An arginine on one strand of the target, flanked in sequence by a leucine and an isoleucine, offers an antibody a positive charge amid hydrophobic side chains and accessible backbone. The target is a pyruvate kinase alpha/beta domain-containing protein from Gammaproteobacteria, and the binder is an antibody Fv, numbered sequentially along each chain. All structures here are computed, and the binding effects drawn from them are predictions that no experiment has checked.

Target: AANHLEGVKAIICLTESGDTPRLMSRIRSHLPIYAFSRHPRTQSRVALFRGVNPIPFDSERIPESELNARAVKELVQRHLVAEGDLVLITKGAGNAQGGTDTLRIVRVGDVVH

Starting design: VH: EVQLLESGGGLVQPGGSLRLSCAASGFTVSSYLMTWVRQAPGKGLEWVSSIFGPLGLIYYADSVKGRFTISRDNSKNTLYLQMNSLRAEDTAVYYCAKNIFLSTGGILIDLWGRGTLVTVSS VL: DIQMTQSPSSLSASVGDRVTITCRASQSISSFLNWYQQKPGKAPKLLIYAASKLESGVPSRFSGSGSGTDFTLTISSLQPEDFATYYCQQSVDLPLTFGQGTKLEIK

The arginine is target Arg104, which forms a salt bridge with light Asp93. On either side, target Leu103 and Ile105 make backbone hydrogen bonds with light Leu94 and Val92. Heavy CDR-H3 covers nearby hydrophobic residues, while CDR-H2 reaches a target helix. Each design is compared with the working design, the best so far.

Heavy L57S with light P95R ranks far lower than the start. The model cannot place this antibody reliably, so its contacts are unknown. Heavy Leu57 normally rests against target Thr20 and Leu23, a surface that a small polar serine would cover poorly. Light Pro95 has no consistent target contact, though it may shape its loop.

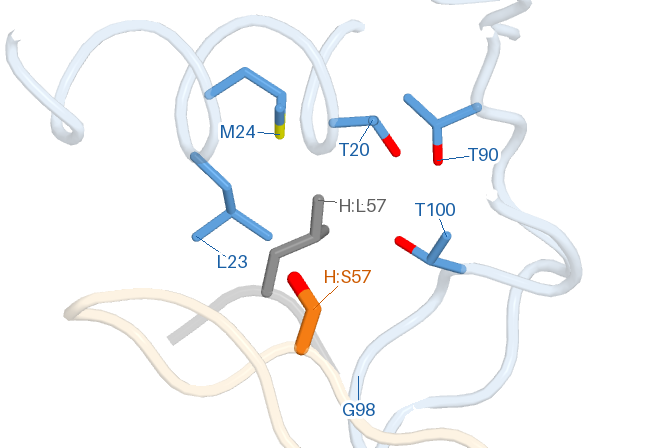
Heavy L57S near target Thr20, Leu23 and Met24, with the old side chain gray, the new one orange and target residues blue. Dashes in these pictures mark polar contacts in a single prediction; the text goes by what most predictions agree on, which may be fewer bonds.

Heavy L55E/Y59K is also predicted to impair binding severely, and yields no dependable complex. Heavy Leu55 lies against target Leu23 and Arg26, while heavy Tyr59 hydrogen-bonds to target Thr90 and covers Asp101 through Leu103. Both edits introduce charge, and opposite charges nearby apparently cannot make up for the lost packing.

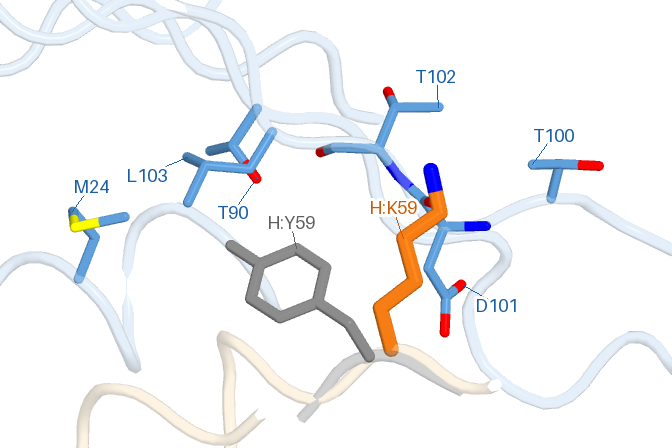
Heavy Y59K, laid onto the earlier pose, near target Thr90, Asp101 and Leu103.

Heavy G106M with light S28H is expected to be a much weaker binder. Heavy Gly106 only grazes target Ile105, and light Ser28 makes no lasting contact. Methionine might crowd the interface or distort CDR-H3, but without a trustworthy pose the cause stays open.

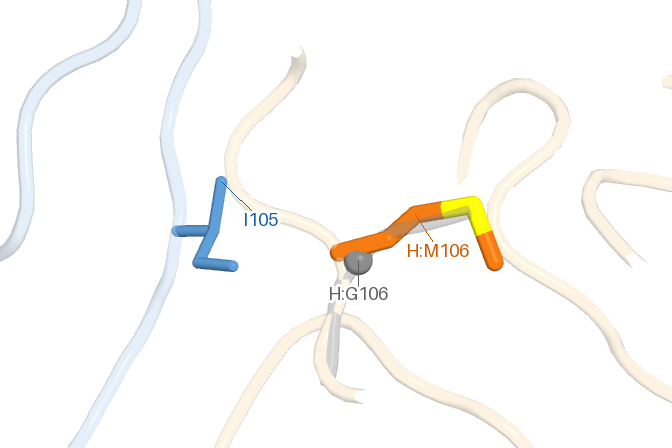
Heavy G106M, laid onto the earlier pose, beside target Ile105.

Combining heavy I107M with light L94E is predicted to be very damaging, and the binding mode again becomes uncertain. Heavy Ile107 contacts target Ile105, and light Leu94 lies against target Leu103. Glutamate could keep the backbone hydrogen bond, but would put a charge against that leucine.

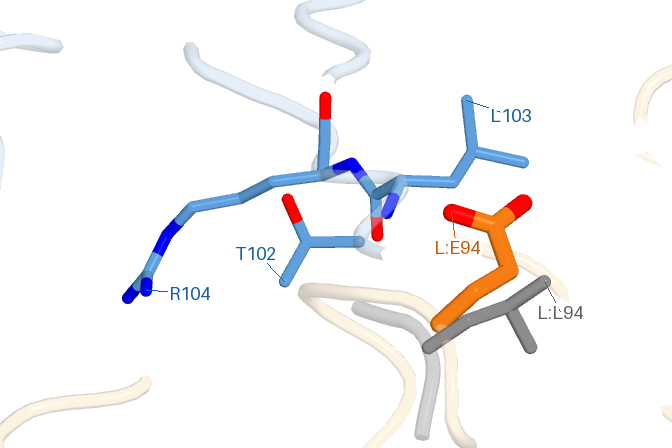
Light L94E, laid onto the earlier pose, near target Thr102, Leu103 and Arg104.

Heavy I107M with light V92I ranks higher and becomes the working design. Heavy Met107 still meets target Ile105. Light Ile92 keeps valine's backbone hydrogen bond, and its longer side chain adds packing against target Arg104 and Ile105. CDR-H2 also resettles, with heavy Phe52 trading target Met24 and Ile27 for Leu103, and heavy Leu55 reaching target Ile11. Neither edit can claim the gain alone, but methionine's acceptance here points to L94E as the likelier problem in the previous design.

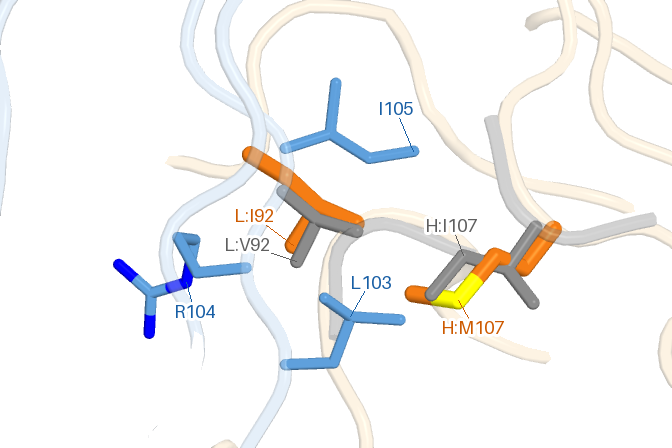
Light V92I and heavy I107M beside target Leu103, Arg104 and Ile105.

Heavy G56A with light S30L is predicted to impair binding. Light Leu30 reaches target Arg107 and Asp110, where serine only brushed the aspartate, while heavy Ala56 loses glycine's faint contact with target Ile27. The backbone hydrogen bond from heavy Ser103 to target Arg107 disappears, as do the new CDR-H2 contacts with target Leu103 and Ile11. These losses may outweigh the added packing.

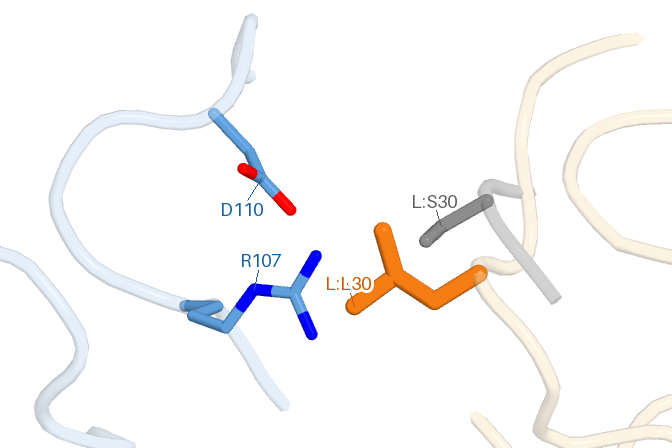
Light S30L next to target Arg107 and Asp110.

The design carrying heavy Y32W and light P95L ranks far lower, with no credible placement on the target. In the working design, heavy Tyr32 contacts target His4, and light Pro95 now touches target Thr100. Tryptophan may be too bulky, or CDR-L3 may need proline's rigidity.

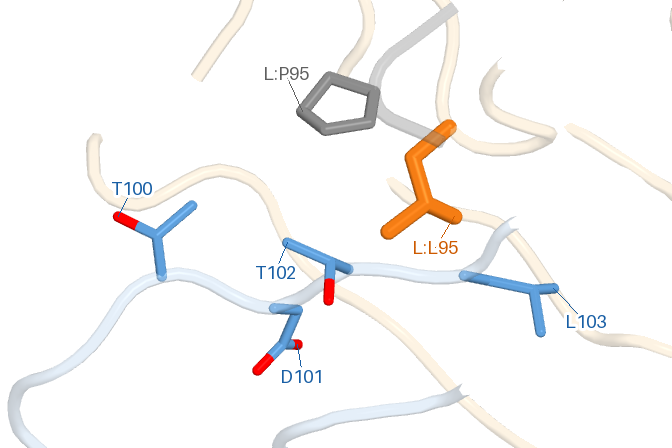
Light P95L near target Thr100, Asp101 and Thr102.

Heavy S103A with light S28G is expected to be a weaker binder. Light position 28 stays in marginal contact with target His113. Heavy Ala103 only skims target Leu86 and Arg107, losing the hydrogen bond to the arginine, and heavy Leu57 leaves target Thr20. Since that bond comes from the binder's backbone, serine may help indirectly by positioning the loop.

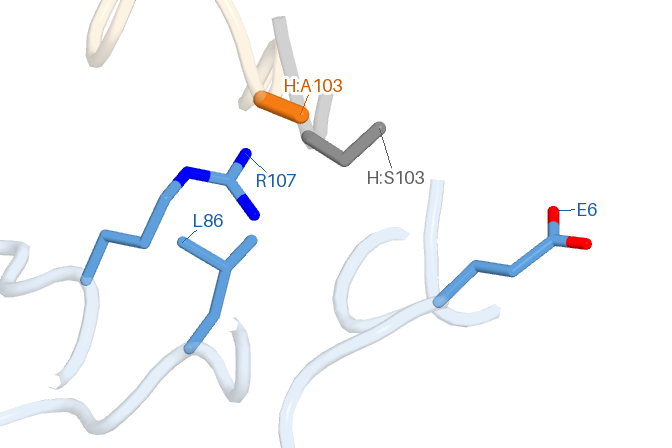
Heavy S103A near target Glu6, Leu86 and Arg107.

Light D93E/L94F is predicted to improve binding, and both edits join the working design. Light Glu93 preserves the salt bridge to target Arg104, and light Phe94 retains both packing and the backbone hydrogen bond with target Leu103. Heavy Lys65 gains contact with target Asp101. With the edited residues keeping the same partners, the contacts explain little, although a longer acid and a broader hydrophobic face may fit more closely.

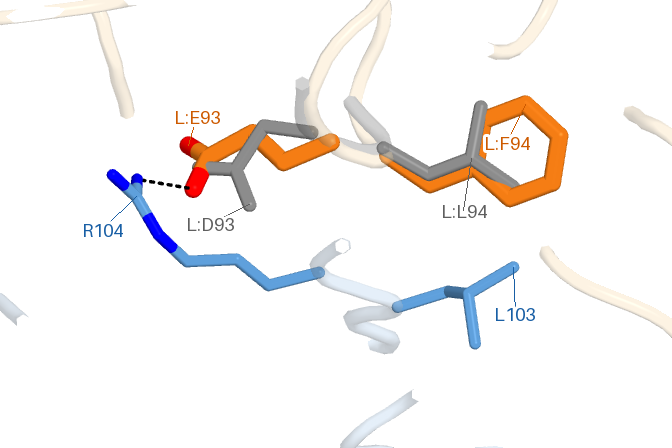
Light D93E and L94F against target Arg104 and Leu103.

Heavy L55K/Y59W ranks far lower. By now heavy Leu55 sits among target Leu5, Ile11, Leu88 and Leu103. Lysine abandons this hydrophobic cluster for target Leu23, ending up near the like charge of target Arg26. Heavy Trp59 loses tyrosine's hydrogen bond to target Thr90. The whole pose shifts, and heavy Phe52 and Pro54 come away from target Leu5.

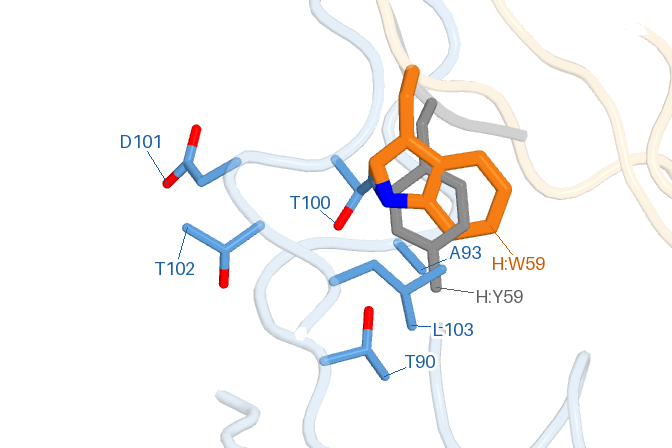
Heavy Y59W near target Thr90, Thr100, Thr102 and Leu103.

Pairing heavy G56A with light P95R is predicted to be damaging. Heavy Ala56 makes firmer contact with target Ile27, and light Arg95 meets target Thr102 in place of proline's Thr100. However, heavy Phe52, Pro54 and Leu57 lose target Leu103, Leu5 and Thr20, respectively. Both G56A designs loosen CDR-H2 contacts, hinting that this loop prefers glycine, though the edit is never tested alone.

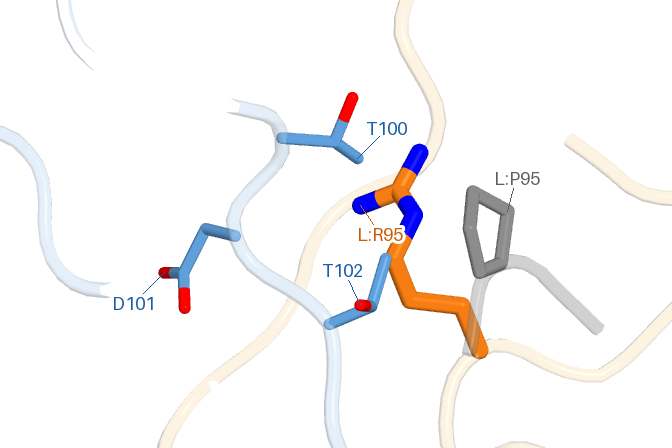
Light P95R beside target Thr100, Asp101 and Thr102.

Heavy L57Y/M107V is expected to be a far weaker binder, and the model finds no convincing complex. Heavy Leu57 fits against target Thr20, Leu23, Met24 and Ala93, where a rigid ring may be hard to accommodate. Valine would probably fall short of methionine's reach across target Leu103 and Ile105.

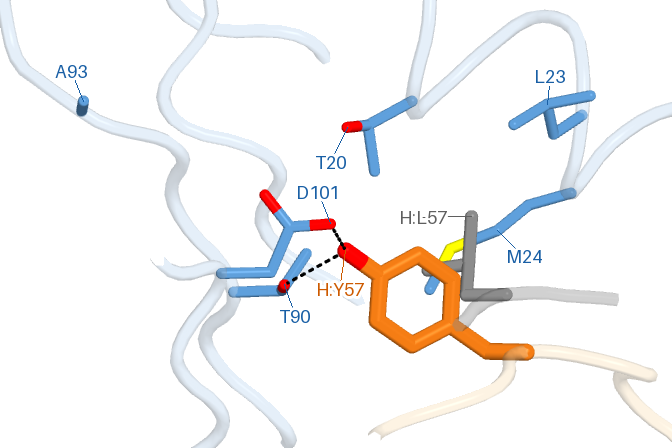
Heavy L57Y near target Thr20, Leu23, Met24 and Ala93.

Heavy L55W with light I92N is predicted to impair binding greatly. Heavy Trp55 keeps target Leu5 and Ile11 but exchanges Leu88 and Leu103 for Met24 and Ile27, and heavy Tyr32 loses target His4. Light Asn92 holds the backbone hydrogen bond to target Ile105 without isoleucine's packing. Side-chain fit seems to matter even when the backbone pairing survives.

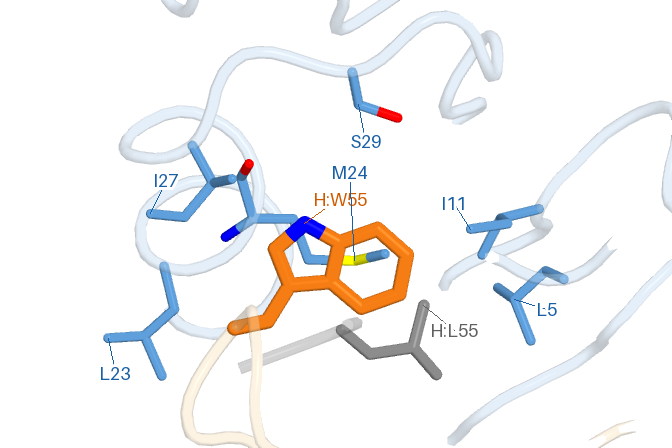
Heavy L55W near target Leu5, Ile11, Met24 and Ile27, with the old binder laid onto the new pose.

Heavy L33I/L108V is predicted to be advantageous and is carried forward. Neither position touches the target consistently, before or after. Elsewhere, heavy Ile58 gains a backbone hydrogen bond with target Thr100, which heavy Tyr59 now also contacts. Contacts with target Ala93 and a bond from heavy Tyr60 to target Asp101 are lost. The benefit is presumably indirect, perhaps through the way these residues support the loops.

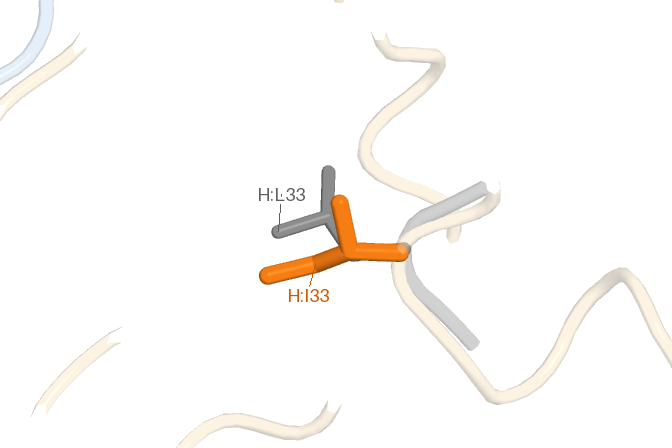
Heavy L33I, with no target residue close enough to be drawn.

Heavy L57F/Y59W ranks far lower. Heavy Phe57 keeps leucine's helix contacts and adds target Thr100, while heavy Trp59 hydrogen-bonds to Thr100 instead of target Thr90. Heavy Phe52 and Pro54 again lose target Leu103 and Leu5, suggesting that the larger rings pull CDR-H2 out of place.

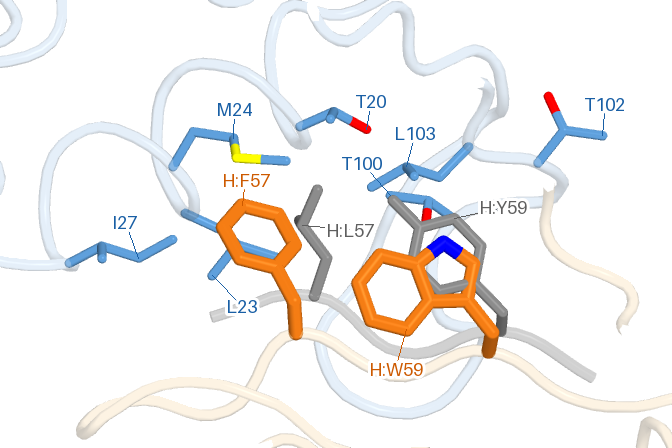
Heavy L57F and Y59W near target Thr20, Leu23, Met24, Thr100 and Leu103.

The best design overall carries heavy L33I/I107M/L108V and light V92I/D93E/L94F. It ranks far higher than the start, and its interface is modelled with confidence.

Final design: VH: EVQLLESGGGLVQPGGSLRLSCAASGFTVSSYIMTWVRQAPGKGLEWVSSIFGPLGLIYYADSVKGRFTISRDNSKNTLYLQMNSLRAEDTAVYYCAKNIFLSTGGMVIDLWGRGTLVTVSS VL: DIQMTQSPSSLSASVGDRVTITCRASQSISSFLNWYQQKPGKAPKLLIYAASKLESGVPSRFSGSGSGTDFTLTISSLQPEDFATYYCQQSIEFPLTFGQGTKLEIK

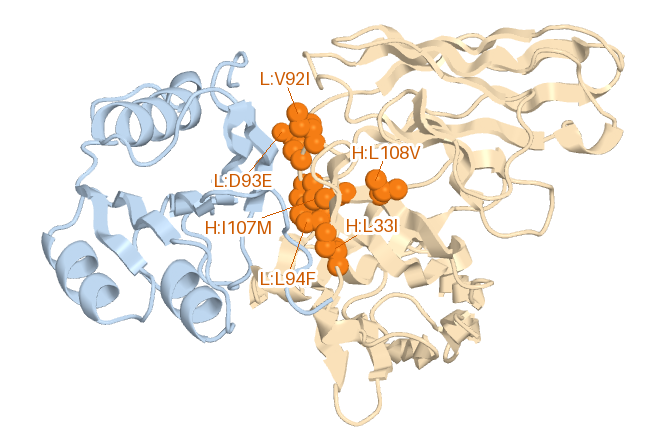
The final complex, with the target pale blue, the binder pale orange and side chains that differ from the start as orange spheres.

Against this target, the predictions favor backbone pairing with the Leu103 to Ile105 strand, supported by hydrophobic side chains at light 92 and 94 and an acid at light 93 for target Arg104. Isoleucine, glutamate and phenylalanine at light 92 to 94 do best among the combinations tried. In CDR-H3, they favor heavy Phe101 over target Leu5, Leu88 and Ile105, Met107 against target Leu103, and Ser103 for the backbone bond to target Arg107. In CDR-H2, they favor leucines at heavy 55 and 57, facing the target's hydrophobic cluster and helix, and tyrosine at heavy 59 to reach target Thr90.

The predictions disfavor charged or polar side chains at these hydrophobic contacts, larger rings at heavy 55, 57 and 59, and replacing heavy Gly56, heavy Gly106 or light Pro95. Because the edits come in pairs, each preference is an inference, but the higher-ranked designs all keep the existing chemistry and adjust its size or shape.